The binder covers a patch of a universal stress protein family member from Oxalobacteraceae where helices lie beside a β-strand and its neighbouring loops. This surface offers a mixture of aliphatic side chains, charged groups and exposed backbone.

Target sequence: MIVALTGMDGNRDVSDLAEELALLRVAAGNRVLLVCPDPGAYDPQLYDDLVVDASRPVDCGASPADAALARAGVIVALLRREELERPNHAPLLERLREAQRANPGARVLVTVAHGSEPLSAHQTGCVLVFVAQLPGARLADMLILDEQGAYHSHHSELEPAMYKTANVLCAPEVRHLYREVFNR

Starting minibinder, 64 residues: MKKKKINSLSIMEEDGEGYQVIDYSIDDDGKIDVEEFDVPESLKELSDRITKRFKEAVEKENKQ

This is the structural model for those sequences.
């Protein structure tokens, strides 16, 4: 399956999340291709899954990242807390709507990365308004970043997983997102 | 003896070449073994970061 991850310009958390999902998918017993930003031509017999980091800057005409969104089975849009109450999300919304028009079969999941402080009610409302502007999109579980901006080592509470390696690699909220992406 | 190759991670940049980073396999005793591969210099930092994380997790799992 092709999973494409995107967000607002300059959001390095998208690339880190793509790595986390790819590692979880490898740990679950799959052959994974991690791609930045466009898979181009690839041999589908070599890989079970593609995880595409479609977070590149918008300084080109036709973006390879937009081509990845048009091919994905699942699109994950990652917002940061700092983005929720501020600048116009219109470019990202339009990119996602265009992807939905070109790829009506894609599942669209929206999530938010934040530090130790949970979202306020207002910030949560902003996220819900964003999701409501994308037909059929769903809000996934929130993601927690440590002080270094990493998803993994500071949330490593043990819980049952498909494999022991997955428990060591990733935080519980990333494993929950993984299940929503790769499970029906 | 047969080793079952279970899974792999490869990385592709914009040029469309897939560079294999890690294979790992589980032998009949349940022990996890990791094989690493060389990558182009432009991918080295990413490959090293991923490989280190994965090997540390595998070593911890093997030690119990």
């Amino acid at each position: 399956m092709i999973v494409a991850l995107t967000g607002m310009d300059g959001n390095r958390d998208v690339s880190d999340l793509a790595e986390e999902l790819a590692l979880l998918r490898v740990a679950a017993g799959n052959r994974v291709l991690l791609v930045c930003p466009d898979p181009g031509a690839y041999d589908p017999q070599l890989y079970d899954d593609l995880v595409v980091d479609a977070s590149r800057p918008v300084d080109c005409g036709a973006s390879p990242a937009d081509a990845a969104l048009a091919r994905a089975g699942v699109i994950v849009a990652l917002l940061r807390r700092e983005e929720l109450e501020r600048p116009n999300h219109a470019p990202l919304l339009e990119r996602l709507r265009e992807a939905q028009r070109a790829n009506p079969g894609a599942r669209v999941l929206v999530t938010v990365a934040h530090g130790s402080e949970p979202l306020s009610a207002h910030q949560t409302g902003c996220v819900l308004v964003f999701v409501a502007q994308l037909p059929g999109a769903r809000l996934a579980d929130m993601l927690i970043l440590d002080e270094q901006g990493a998803y993994h080592s500071h949330h490593s509470e043990l819980e049952p997983a498909m494999y022991k390696t997955a428990n060591v690699l990733c935080a519980p909220e990333v494993r929950h997102l993984y299940r929503e992406v790769f499970n029906r | 003896m047969k080793k079952k190759k279970i899974n792999s991670l490869s990385i592709m940049e914009e040029d469309g070449e897939g560079y294999q980073v890690i294979d790992y396999s589980i032998d009949d005793d349940g022990k996890i073994d990791v094989e690493e591969f060389d990558v182009p210099e432009s991918l080295k930092e990413l490959s090293d970061r991923i490989t280190k994380r994965f090997k540390e997790a595998v070593e911890k799992e093997n030690k119990q």

All structures and outcomes described here are computed predictions, and none is a laboratory measurement. Each mutant is compared with the baseline, meaning the best design so far, and its mutations are carried forward only if it improves on that design.

## Mutant 1: S8Y+R53K

In essence, S8Y+R53K moves predicted binding neither up nor down. It places an aromatic ring on the binder's first strand and exchanges one positive side chain for another on its helix. Neither the start nor this mutant docks reliably, so no contacts can be compared.

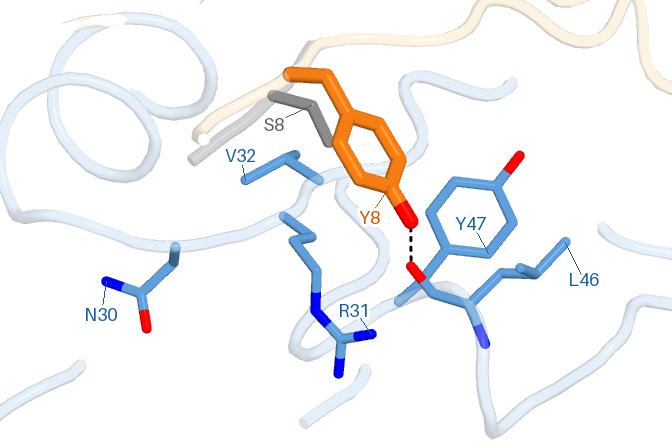
S8Y, with the old side chain in gray, the new one in orange and target residues, including Arg31 and Tyr47, in blue. Throughout, dashed lines are the polar contacts of just the one model drawn; the text follows the consensus of the predictions, so the two can differ.

## Mutant 2: G16L+R49M

What G16L+R49M produces is weaker predicted binding. The second strand loses a flexible glycine and the helix a positive charge, but without a dependable binding geometry the cause remains open.

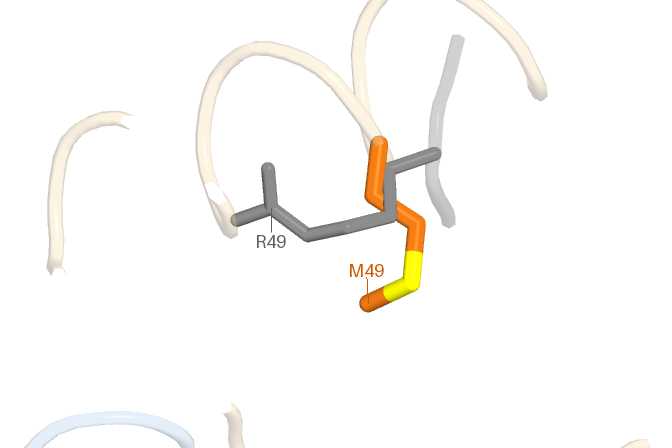
R49M, with the old binder overlaid on the new pose and no target residue close enough to draw.

## Mutant 3: E61D

Incorporating E61D is not expected to alter affinity appreciably. It shortens an acidic side chain near the end of the helix, in a binder whose placement is still uncertain.

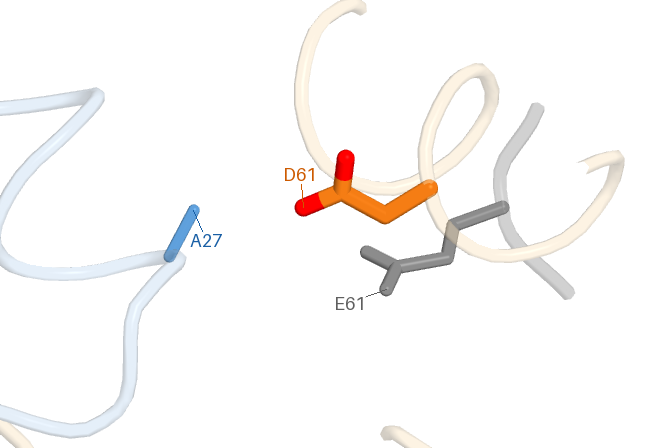
E61D near target Ala27, with the old binder overlaid on the new pose.

## Mutant 4: S8Q+F54Q

For S8Q+F54Q, predicted affinity is down. Replacing a phenylalanine on the helix with polar glutamine may remove useful hydrophobic surface, although there are no reliable contacts to confirm this and the strand mutation may contribute.

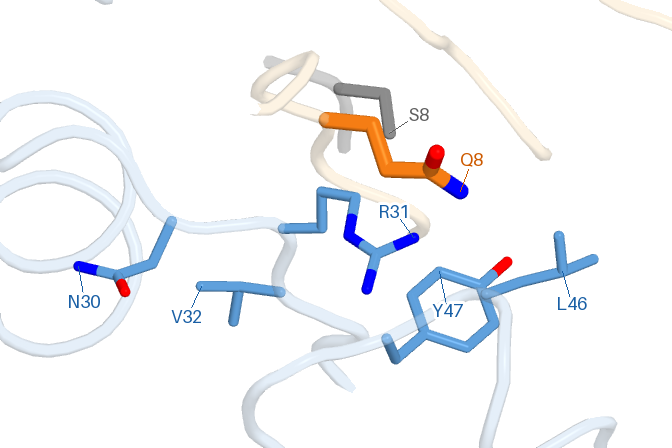
S8Q beside target Asn30, Arg31, Val32, Leu46 and Tyr47.

## Mutant 5: K31F+I50L

Placed in the baseline, K31F+I50L appears favorable to predicted binding, and both mutations are kept. The binder now adopts a well-defined pose, with its Leu50 lying against target Glu19 and Leu23. Leucine suits a helix better than β-branched isoleucine and may fit this surface more closely. Binder Phe31, on the third strand, has no persistent target contact, but an indirect contribution cannot be excluded.

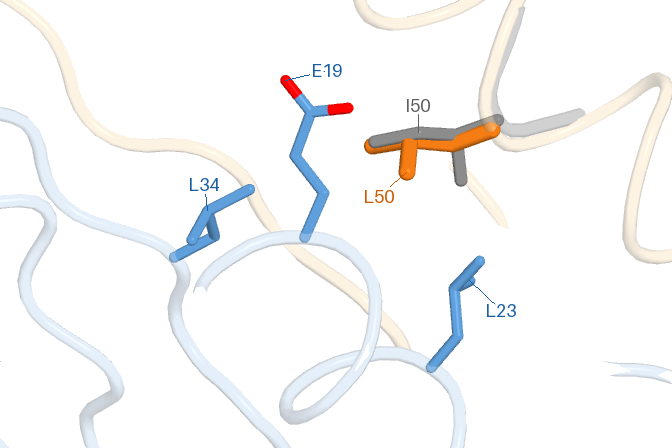
I50L beside target Glu19, Leu23 and Leu34.

## Mutant 6: L50F

L50F leaves the design a weaker binder in the prediction. Where leucine rests against target Glu19 and Leu23, phenylalanine leaves the pose uncertain. Hydrophobicity alone seems insufficient here, and the rigid ring is probably too bulky.

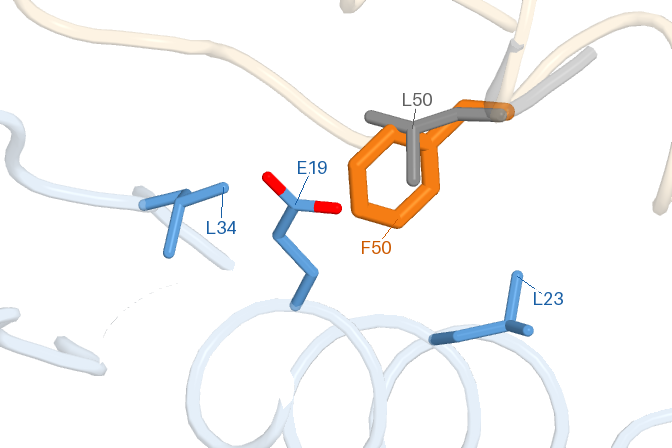
L50F beside target Glu19, Leu23 and Leu34.

## Mutant 7: S8F

S8F leaves predicted binding essentially where it stands. Binder Ser8 pairs with target Asn30 and Val32 through backbone hydrogen bonds. Phenylalanine keeps the Val32 bond and adds packing against target Arg31 and Tyr47, but the Asn30 bond disappears, so gain and loss may cancel.

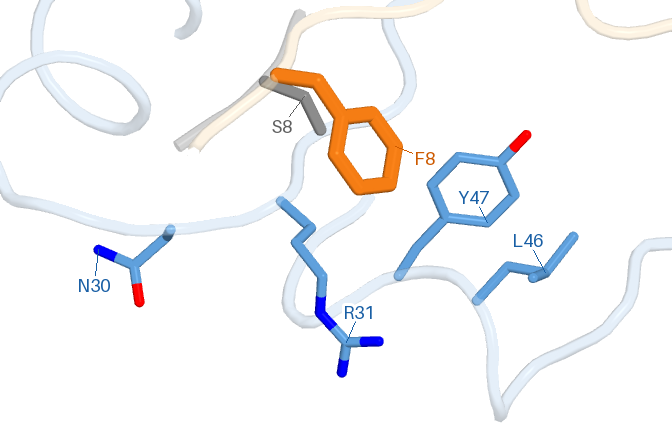
S8F beside target Asn30, Arg31, Leu46 and Tyr47.

## Mutant 8: I11W+R53N

What I11W+R53N yields is far weaker predicted binding, with no reliable pose. In the baseline, binder Arg53 forms a salt bridge with target Glu20 and lies against Leu23 and Leu169. Asparagine has neither its charge nor its reach. Binder Ile11 only grazes target Leu33 and Leu34, and tryptophan may crowd that spot, so either mutation could be responsible.

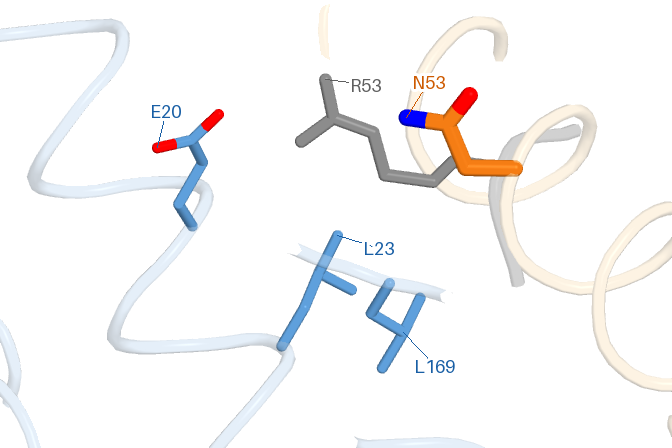
R53N near target Glu20, Leu23 and Leu169, with the mutant overlaid on the earlier pose.

## Mutant 9: N7S

Incorporating N7S is predicted to boost affinity, and it joins the baseline. Like asparagine, serine hydrogen-bonds to the backbone of target Val26 and touches Val26 and Gly29. It also meets target Asn30, while binder Arg53 loses its packing against Leu169. The shorter side chain plausibly lets the first strand settle closer.

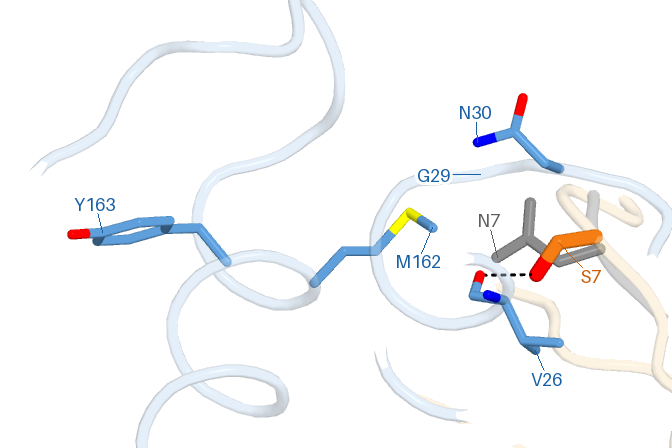
N7S among target residues including Val26, Gly29 and Asn30.

## Mutant 10: F54M

With F54M, computed affinity is up, and the mutation is retained. Methionine preserves the ring's contacts with target Leu23, Val26 and Leu169 but gives up Ala27, while binder Leu50 now reaches target Leu34. A flexible hydrophobic chain may allow the helix to seat more comfortably.

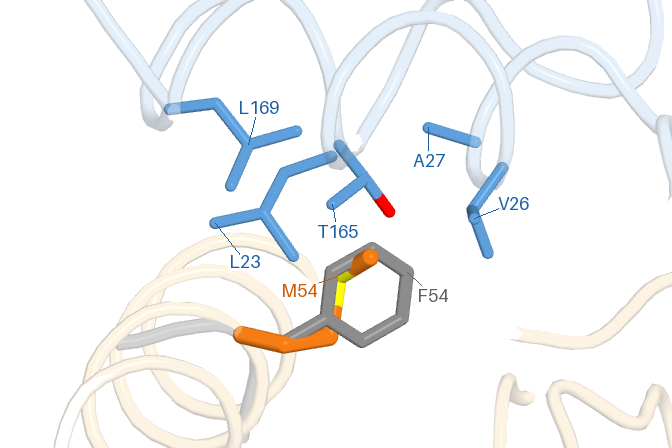
F54M among target residues including Leu23, Val26, Ala27 and Leu169.

## Mutant 11: E61D

In the present baseline, E61D appears unfavorable to predicted binding. Aspartate stays against target Lys164 and Thr165 and even adds hydrogen bonding to Thr165, but binder Ile6 loses contact with target Met162. The shorter chain may gain its bonds at the cost of packing elsewhere. The contrast with mutant 3 shows how an effect depends on its background.

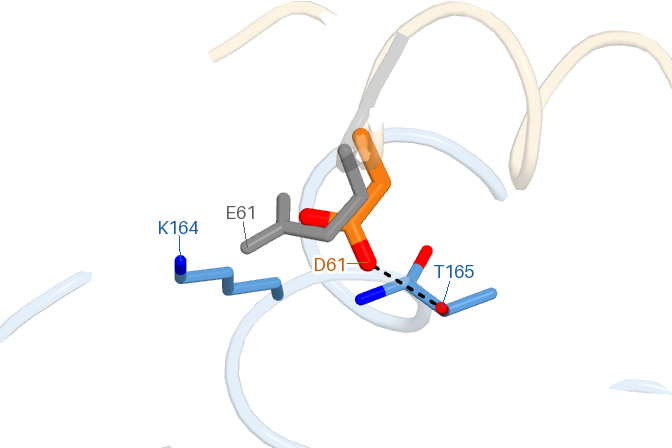
E61D beside target Lys164 and Thr165.

## Mutant 12: I11F+A57M

I11F+A57M makes the design a weaker binder, as modelled. Binder Phe11 adds target Val35 to the existing Leu34 contact, whereas Met57 keeps alanine's contact with target Leu169 but loses Val168. Binder Ile6, Leu50 and Met54 also part from target Met162, Leu34 and Leu169, respectively, suggesting that the added bulk props the interface apart.

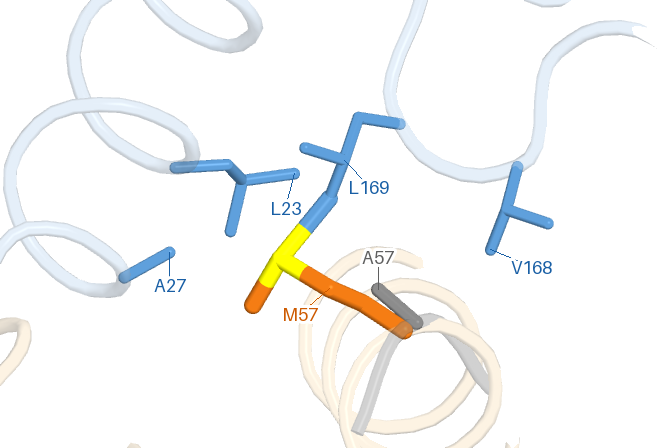
A57M near target Leu23, Ala27, Val168 and Leu169, with the old binder overlaid on the new pose.

## Mutant 13: G18E+Y24V

G18E+Y24V pushes predicted binding upward, and both second-strand mutations are carried forward. Binder Gly18 scarcely reaches target Leu33 and Tyr47, whereas glutamate rests against Tyr47 and hydrogen-bonds to it. Binder Val24 retains contact with target Met162 but gives up the tyrosine's contacts with Val26, Ala27 and Thr165.

Elsewhere, binder Glu61 gains a hydrogen bond to the target Thr165 backbone, while Leu50 and Arg53 lose packing against target Leu34 and Glu20, respectively. The benefit could come from the new polar contacts, relief of crowding, or both.

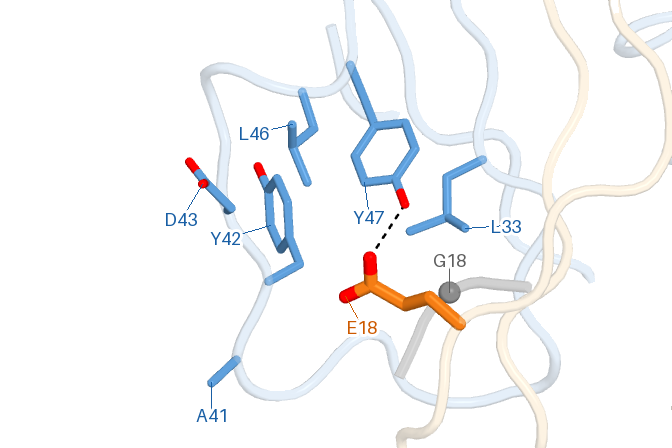
G18E among target residues including Leu33, Asp43 and Tyr47.

## Mutant 14: S8D+R49P

The result of S8D+R49P is much weaker predicted binding and an undefined pose. Proline removes the charge that pairs binder Arg49 with target Glu19 and probably distorts the helix. Aspartate, a poor strand former, may also unsettle the backbone pairing of binder position 8 with target Asn30 and Val32.

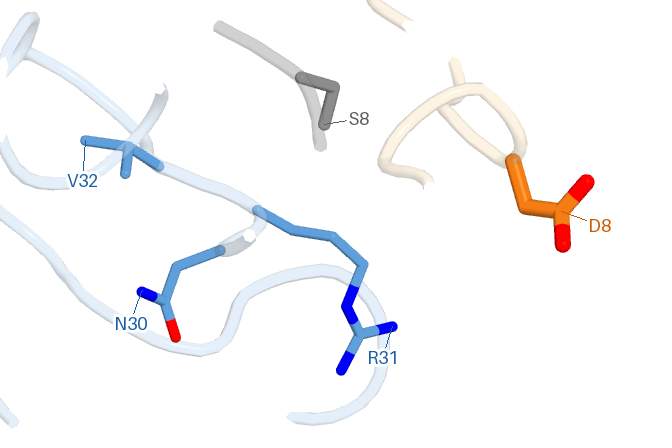
S8D near target Asn30, Arg31 and Val32, with the mutant overlaid on the earlier pose.

## Mutant 15: S8Y+V24I

Incorporating S8Y+V24I is expected to leave affinity about the same. Binder Tyr8 preserves serine's backbone pairing, lies against target Arg31 and Tyr47, and hydrogen-bonds to the backbone of target Leu46. Binder Ile24 touches target Met162 as valine does, and binder Glu18 gains contact with Leu33. Additional contacts evidently need not improve a design.

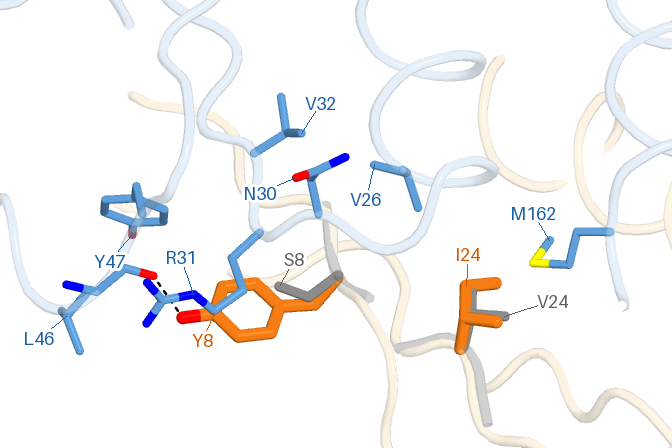
S8Y+V24I among target residues including Arg31, Leu46, Tyr47 and Met162.

## Mutant 16: L50R+A57M

For L50R+A57M, predicted affinity is sharply down, and the pose shifts. Binder Arg50 forms a salt bridge with target Glu19 and touches Leu34, but loses leucine's contact with Leu23. Binder position 57 moves from target Val168 and Leu169 to Leu23 and Leu24, and binder Arg53 and Glu61 lose their hydrogen bonds to the target backbone. A new ion pair apparently cannot compensate for charge and bulk on this hydrophobic face.

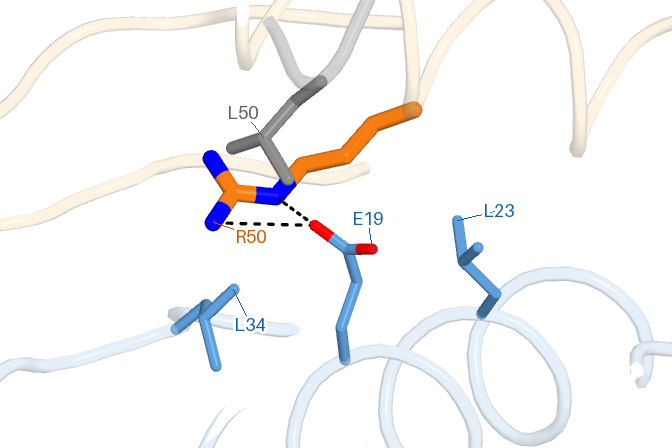
L50R beside target Glu19, Leu23 and Leu34.

## Mutant 17: S8Y+S10D

Placed in the baseline, S8Y+S10D appears highly unfavorable to predicted binding, and the binder no longer docks reliably. In the baseline, Ser8 pairs with the backbone of target Asn30 and Val32, while Ser10 pairs with Val32 and Leu34 and touches Tyr47. Since mutant 15 tolerates Tyr8, Asp10 is the likelier cause, perhaps because it brings a charge into closely paired strands.

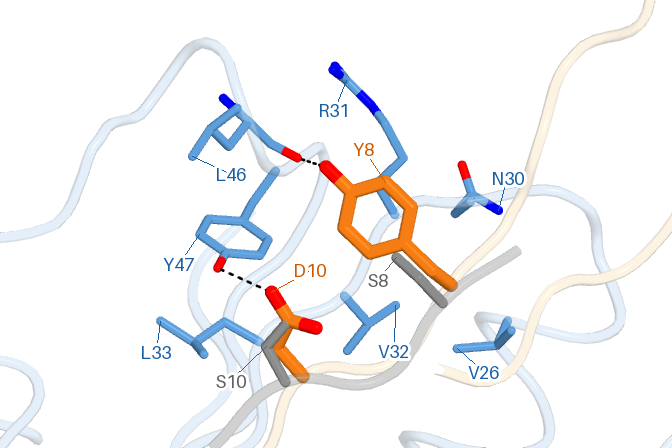
S8Y+S10D among target residues including Asn30, Val32, Leu33 and Tyr47.

## The resulting design

The best design overall is mutant 13, which carries N7S+G18E+Y24V+K31F+I50L+F54M and is predicted to bind far better than the start.

Final sequence: MKKKKISSLSIMEEDGEEYQVIDVSIDDDGFIDVEEFDVPESLKELSDRLTKRMKEAVEKENKQ

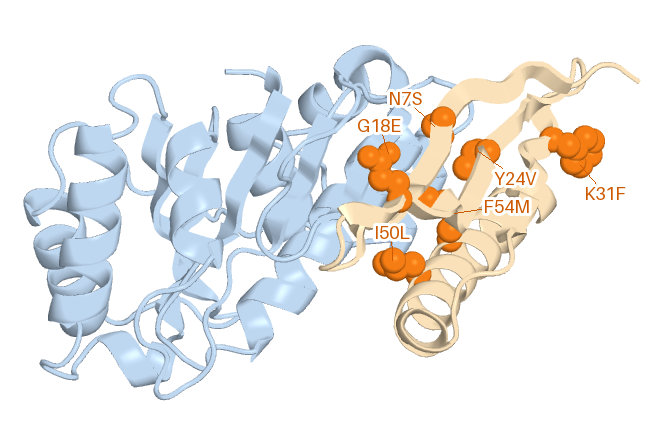
The final complex, with the target in pale blue, the binder in pale orange and side chains that differ from the start as orange spheres.

The predictions favor a binder that pairs one strand with the target and lays a helix alongside it. Binder positions 8, 10 and 12 hydrogen-bond through their backbones along target Asn30, Val32 and Leu34, supported by hydrophobic Leu9 and Met12. Serine suits positions 7 and 10, while position 8 accepts aromatic rings without clear benefit. Binder Ile6, Val24 and Ile32 cover target Met162, and Glu18, favored together with Val24, engages target Tyr47.

On the helix, the predictions prefer moderately sized hydrophobic residues: Leu50 against target Leu23, Met54 against Val26, and small Ala57 against Val168 and Leu169. Long charged side chains border them, with binder Arg49 and Arg53 meeting target Glu19 and Glu20, and Glu61 reaching Lys164 and Thr165. Single mutations argue against phenylalanine at 50 or 54 and aspartate at 61. Paired mutations suggest, less certainly, avoiding bulk at 11 and 57, charge at 50, short neutral residues at 53, proline in the helix and aspartate in the pairing strand.